Fitting a minibinder to an acidic HEAT repeat surface

A surface crowded with carboxylates poses a chemical problem: each group is comfortable in water, and a binder that covers it must make up for the water displaced. This site, on a HEAT repeat domain-containing protein from Bacillaceae, mixed such groups with aromatic rings and a few basic residues. A 67-residue minibinder met it with its second and third helices. All structures and binding outcomes here were computed, not measured.

Target sequence: MIYIKVEVKFMNRDQALFILRKYSPMPDEEDLTEGMIDEFASAIEYFGDNPDPSYIEAIMMTFSLDDLYGVYDHAVDVLRNFTNEQVIPHLIEAIQNKHERRRYWGTEIAKFFPDEKLISSLSTCINDPNEEIRAYAIFALNCIGHKSVLPMLHERLAKEQDEEVFEELKNAISKLEKI

Starting binder: ELDEEFLEEAQEELLELFKESGNEREYDIFKFKSGRYRRKKKKKKKKRVIKRFYNMLSFFYFRFARR

In silico complex, binder last:
């Protein structure tokens, strides 16, 4: 059995919110300490136990480009407590953002909130200079399952140089063509 | 400390659990995410990458158990 090793601490709303604001965003991997990671994880656990859609933006603003030892997956799970209507406006802003870290997490999170409203914004990331953002956008578009993106996927496939993105494109095209 | 063989076995167990659950969407998401973590692990052999893989697997196990 696999366990999450997270130090549980007593916390209230003001303390949890203070932590999110202090780490907006969390430092990159080189500057992180385990204490910072544990503190952040404790705040995310609080908001998982006490969901409030008014803090969606605050949670999303903590994400750095790094995976933070998988703790961001827990933060994303907290976001999954909310409806598409509540989350999608924040995702569109992130996916279309000029900052790479915002697009990275917007496209990564998008797979959990499949919705046609995301097609236009995700499509702008099919040709992103970052291959991880391309892969995340393609996977999220496949989760939505709308054939309208097929021409853009075929165009990208013809020029894609990253082996992993190339395989994701083939997978998405295959699945979407069978719908 | 966490062992690469242990993590690969844990990943395989979670894949089978998600497959048997019948939740195709969660299976596809886990397969996609865990595959990318495993490839990152092959490219970088740092203790931090291994801990990230462990934490990611633990998160998905916890998510599965909540369903």
């Amino acid at each position: 059995m696999i366990y999450i090793k997270v130090e549980v601490k007593f916390m209230n709303r003001d303390q949890a919110l203070f932590i999110l604001r202090k780490y907006s965003p969390m430092p990159d991997e080189e500057d992180l300490t385990e204490g910072m990671i544990d503190e952040f994880a404790s705040a995310i656990e609080y908001f998982g136990d006490n969901p409030d859609p008014s803090y969606i933006e605050a949670i999303m603003m903590t994400f750095s480009l790094d995976d933070l030892y998988g703790v961001y997956d827990h933060a994303v799970d907290v976001l999954r407590n909310f409806t598409n209507e509540q989350v999608i406006p924040h995702l569109i802003e992130a996916i279309q953002n000029k900052h790479e870290r915002r697009r990275y997490w917007g496209t990564e999170i998008a797979k959990f909130f499949p919705d046609e409203k995301l097609i236009s914004s995700l499509s702008t990331c099919i040709n992103d200079p970052n291959e991880e953002i391309r892969a995340y956008a393609i996977f999220a578009l496949n989760c939505i399952g709308h054939k309208s993106v097929l021409p853009m996927l075929h165009e990208r496939l013809a020029k894609e140089q990253d082996e992993e993105v190339f395989e994701e494109l083939k997978n998405a095209i295959s699945k979407l063509e069978k719908i | 400390e966490l062992d690469e063989e242990f993590l690969e076995e844990a990943q395989e167990e979670l894949l089978e659990l998600f497959k048997e659950s019948g939740n195709e969407r969660e299976y596809d998401i886990f397969k996609f995410k865990s595959g990318r973590y495993r490839r990152k692990k092959k490219k970088k052999k740092k203790k931090r990458v291994i801990k990230r893989f462990y934490n990611m697997l633990s998160f998905f196990y916890f998510r599965f158990a909540r369903r």

Every edit was made in the binder, and each variant was compared with the running best, initially the starting design.

The first variant was F32P+R39F+Y61F. Binder F32 had rested against target A135, Y136, F139 and E168, R39 had paired with target E164, and Y61 had touched target I2. The variant ranked worse and was dropped. It could not be placed reliably, though proline plausibly disturbed the second helix.

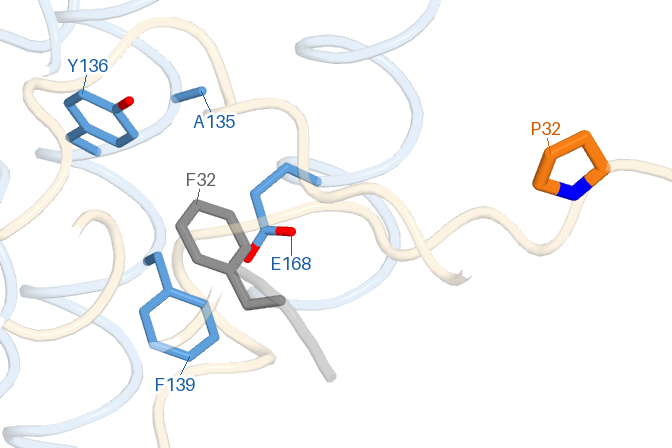
F32P laid onto the earlier pose, with the old side chain gray, the new one orange, and target A135, Y136, F139 and E168 blue. These views use one predicted model apiece and draw its polar contacts as dashes; a bond that most other predictions lack is treated as absent in the text.

K33R+F59Y changed a lysine that bridged to target D73 and E108, and a third-helix ring lying on target D73, H74 and D77. The pair was predicted to be deleterious and was discarded. No dependable pose emerged to explain why.

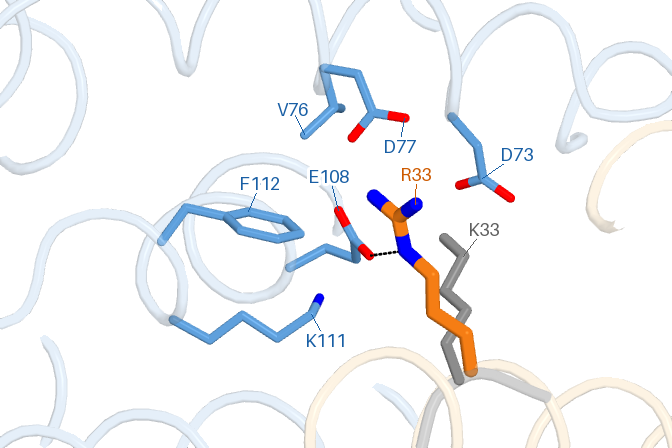
K33R near target D73, E108 and K111.

In I29M+R36I+R48H, the old I29 had packed against target K111, F112 and F139, R36 had paired with target E132 and E164, and R48 had touched target E29 and Y69. This variant ranked lower, leaving the start in place. Its pose was too uncertain to reveal a cause.

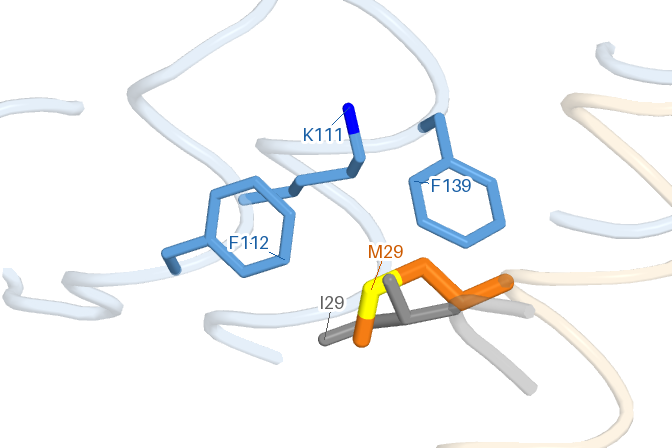
I29M beside target K111, F112 and F139.

K33D+F60M reversed a charge that lay near target K111 as well as D73 and E108; binder F60 had no lasting target contact. The variant ranked better and became the running best. Binder D33 formed a salt bridge with target K111, although close to E108, and binder R48 gained one with target D66. Relief of lysine–lysine repulsion may have contributed, but neither edit was tested alone.

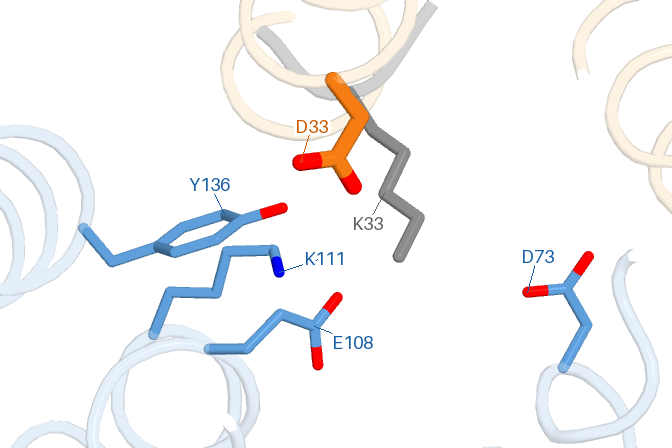
K33D among target D73, E108, K111 and Y136.

Next came Q11E+R36M+K42R+R52A. In the running best, R36 lay against target E132 and Y136, and R52 bridged to target D67 and D73, while binder Q11 and K42 had no steady partners. The set was predicted to be beneficial and was carried forward. M36 packed against target E132, A135 and Y136, A52 met target Y69, and R42 paired with target E164. Binder R39 added bridges to target E131 and D162. Nonpolar packing may have suited positions 36 and 52 better than charges that are costly to strip of water.

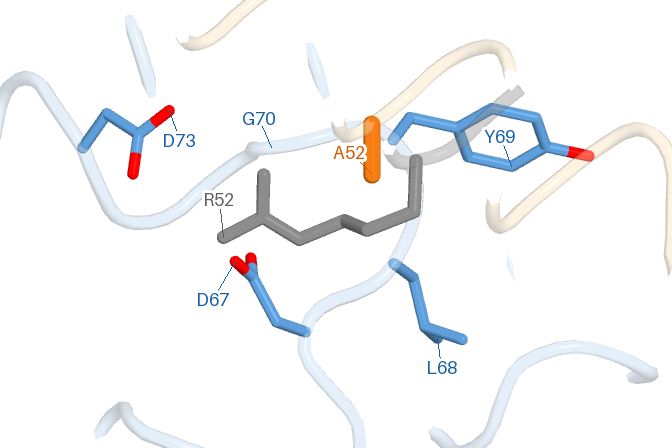
R52A beside target D67, L68, Y69, G70 and D73.

K25, H33, R40 and K63 entered the binder through R25K+D33H+K40R+R63K. Previously, R25 had hydrogen-bonded to the backbone of target K111 and F112, D33 had paired with target K111, K40 had bonded to target Y104, and R63 had bridged to target D77. The variant ranked higher and was kept. H33 hydrogen-bonded to target D73 and E108, while R40 linked target Y104, Y136 and E132. K63 kept its bridge, and K25 only grazed target P114. The richer polar network plausibly outweighed the lost backbone bonds.

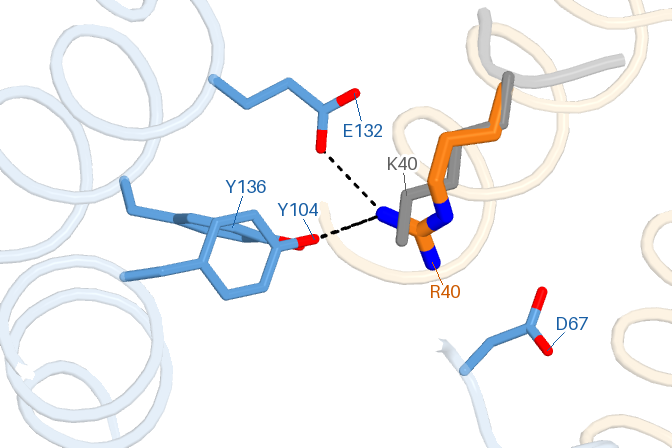
K40R among target D67, Y104, E132 and Y136.

K25R+F32E+R48Q+K51A altered that grazing lysine, the ring on target Y136 and F139, and two residues on target Y69, of which R48 also bridged to target E29, D66 and D67. It ranked far worse and was set aside. R25 packed against target P114, but E32 retained only target F139, and Q48 and A51 scarcely reached the target. Lost aromatic packing and charge pairing were both likely costs.

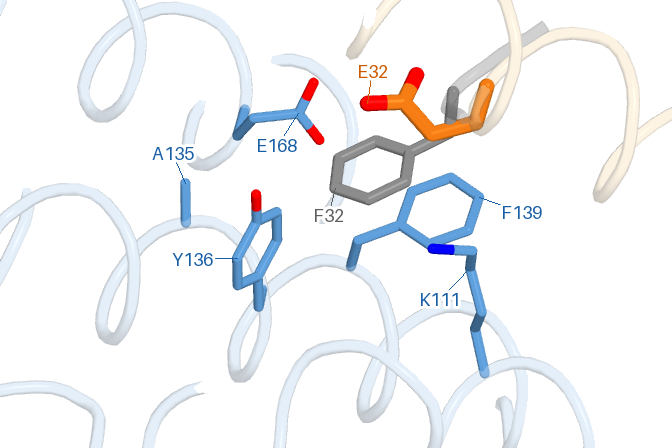
F32E facing target A135, Y136, F139 and E168.

K25R+M36R+R42K+A52R restored four starting residues. K25 had skimmed target P114, M36 had covered target E132, A135 and Y136, R42 had paired with target E164, and A52 had touched target D67 and Y69. The combination was expected to hurt greatly and was rejected. R36 and R52 both formed salt bridges, but the pose shifted, K42 lost contact, and binder H33 and Y37 lost their bonds to target D73. The bulkier arginines may have displaced a better arrangement.

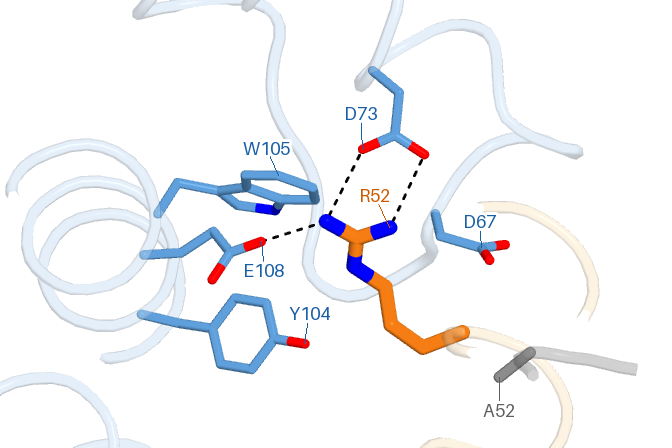
A52R with the old binder laid onto the new pose, near target D67, D73, W105 and E108.

H33Q+K51R+N55S+F59I replaced the histidine bonded to target D73 and E108, the lysine on target Y69, the asparagine bonded to that tyrosine's backbone, and the ring over target D73, H74 and D77. It ranked much lower, so the running best stood. Q33 bonded to target K111 instead, R51 and S55 made only glancing contacts, and I59 missed target H74. The third helix probably fitted more loosely.

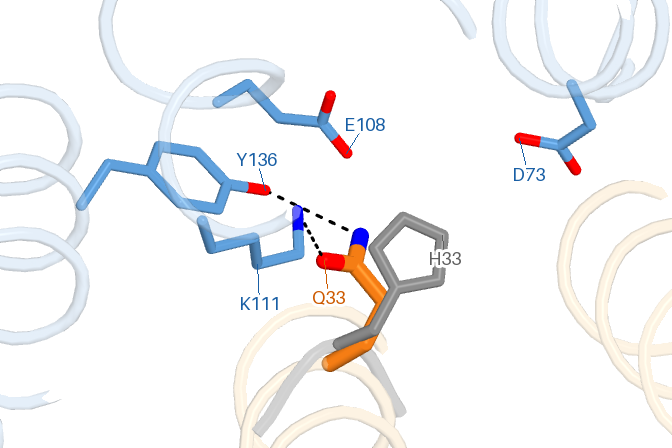
H33Q among target D73, E108, K111 and Y136.

In S21Q+K25E+H33E+F59L, the first two positions had little or no target contact, whereas binder H33 and F59 both met target D73. The prediction was deleterious, and the edits were dropped. Q21 and E25 found no steady partners, L59 kept only target D73, and E33 paired with target K111 near E108. Aspartate had made the same pairing in an improved variant, so glutamate's extra length or the accompanying edits may have been responsible.

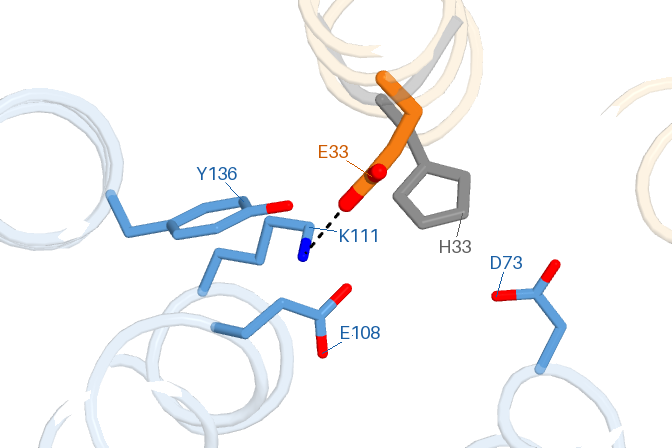
H33E near target D73, E108, K111 and Y136.

F32Y+M36R+R39K+A52S changed two residues on target Y136, the arginine bridging target E131, D162 and E164, and the alanine beside target Y69. The variant ranked worse and was not retained. R36 gained salt bridges and S52 bonded to target D67, but Y32 lost target A135 and E168, and K39 only brushed target E164. The new polar contacts apparently did not repay those losses.

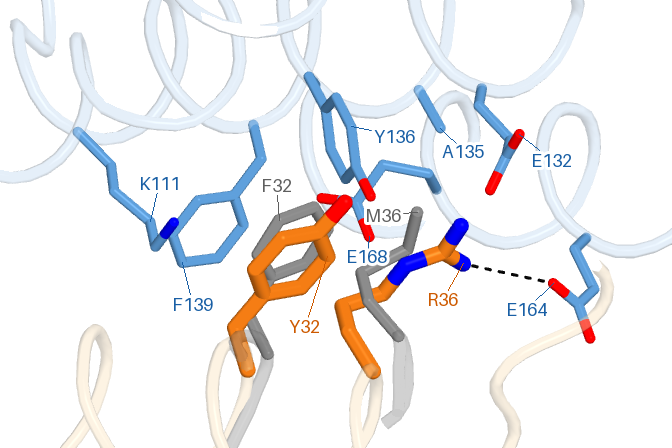
F32Y+M36R against target E132, A135, Y136, F139, E164 and E168.

K25L+M36Q+Y37E edited the lysine near target P114, the methionine on target A135 and Y136, and a tyrosine hydrogen-bonded to target D73. Predicted to be strongly deleterious, it was discarded. No reliable pose was available, so repulsion between binder E37 and target D73 remained only a possibility.

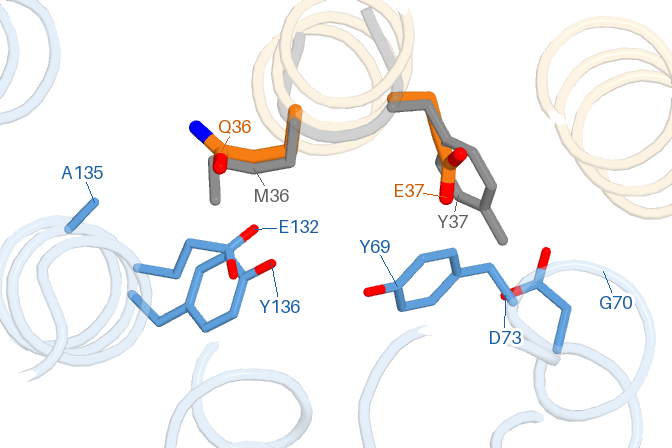
M36Q+Y37E near target Y69, D73, E132, A135 and Y136.

H33N+R39M replaced the histidine between target D73 and E108 and the arginine within the target's E131, D162 and E164 cluster. The pair ranked lower and was left behind. N33 bonded to target K111, while M39 packed against the acidic patch without balancing its charge. Binder K43 picked up bridges to target E131 and D162, perhaps an incomplete substitute.

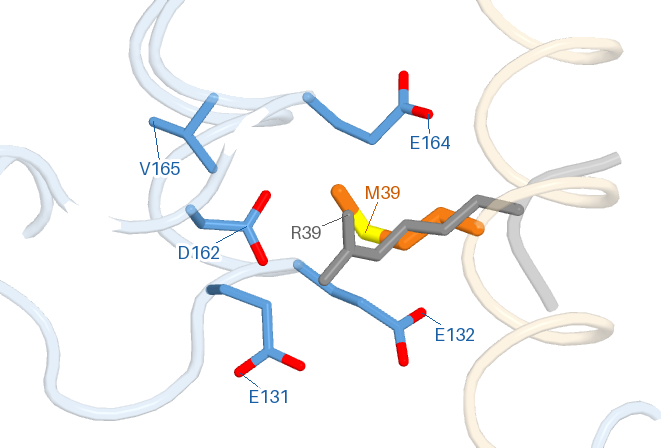
R39M beside target E131, E132, D162 and E164.

In H33D+K41I+M56F, the old H33 had bonded to target D73 and E108, M56 had leaned on target D73, and K41 had no steady partner. The set was expected to help and became the running best. D33 regained the bridge to target K111, I41 made no lasting contact, and F56 hardly reached target D73. These contacts did not clearly explain the gain.

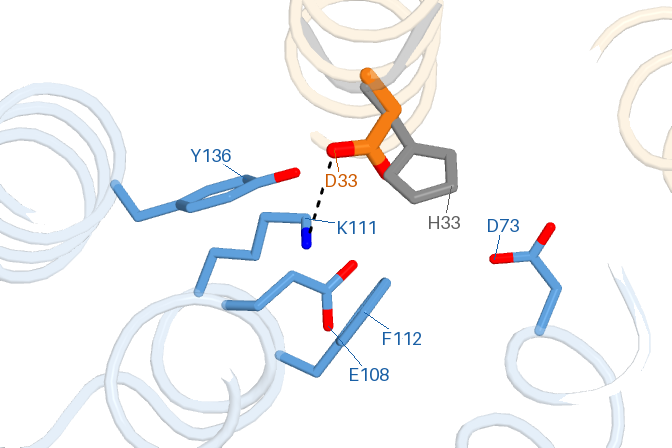
H33D among target D73, E108, K111, F112 and Y136.

F32Y+R40F+K51S+F59E changed the rings on target F139 and H74, the arginine linking target D67, Y104, E132 and Y136, and the lysine on target Y69. It ranked far lower and was rejected. Y32 kept most of its packing, but F40 and E59 made only faint contacts, and S51 had no steady partner. Dismantling the arginine's network and adding an acid near target D73 were plausible causes.

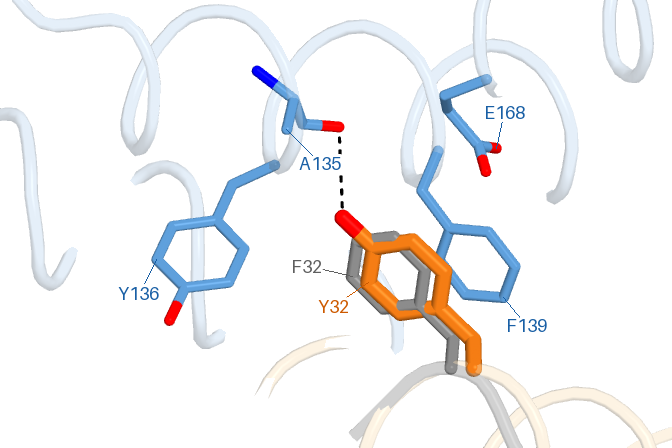
F32Y against target A135, Y136, F139 and E168.

The overall best was therefore the variant produced by H33D+K41I+M56F, which ranked far better than the start. Altogether it carried Q11E+R25K+K33D+M56F in combination with R36M+K40R+K41I+R42 from K42R, and R52A+F60M+R63K.

Final binder: ELDEEFLEEAEEELLELFKESGNEKEYDIFKFDSGMYRRRIRKKKKKRVIKAFYNFLSFMYFKFARR

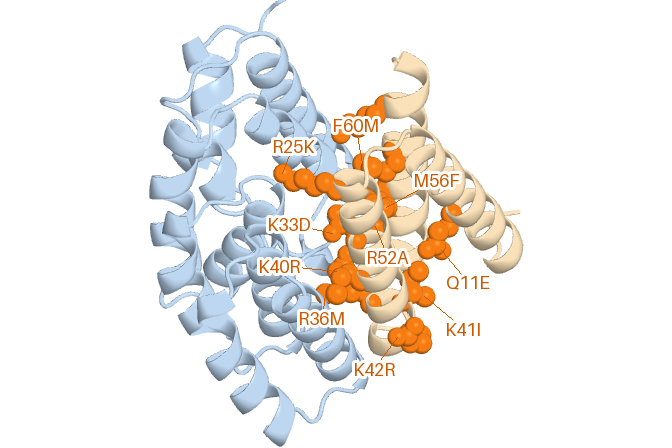
The final complex, with the target pale blue, the binder pale orange, and side chains that differ from the start as orange spheres.

The predictions favored a nonpolar strip on the binder's second helix, with I29, F32 and M36 covering target F112, A135, Y136 and F139. Beside it, they favored arginines at binder positions 39, 40 and 42, facing the acids around target E132 and E164. Binder position 33 sat between opposite charges, and improved variants carried aspartate or histidine there. On the third helix, the preferred set was R48, K51, a small A52 and N55 around the target's Y69 loop, with F59 over target H74 and a basic residue at 63 beside target D77.

Because edits came in groups, the warnings applied to combinations. The predictions disfavored variants that replaced binder F32, R39, R48 or F59, returned arginine to positions 36 and 52, or put glutamate at 37 or 59. Even on this acidic surface, they favored positive charge only at particular positions, with close nonpolar packing in between.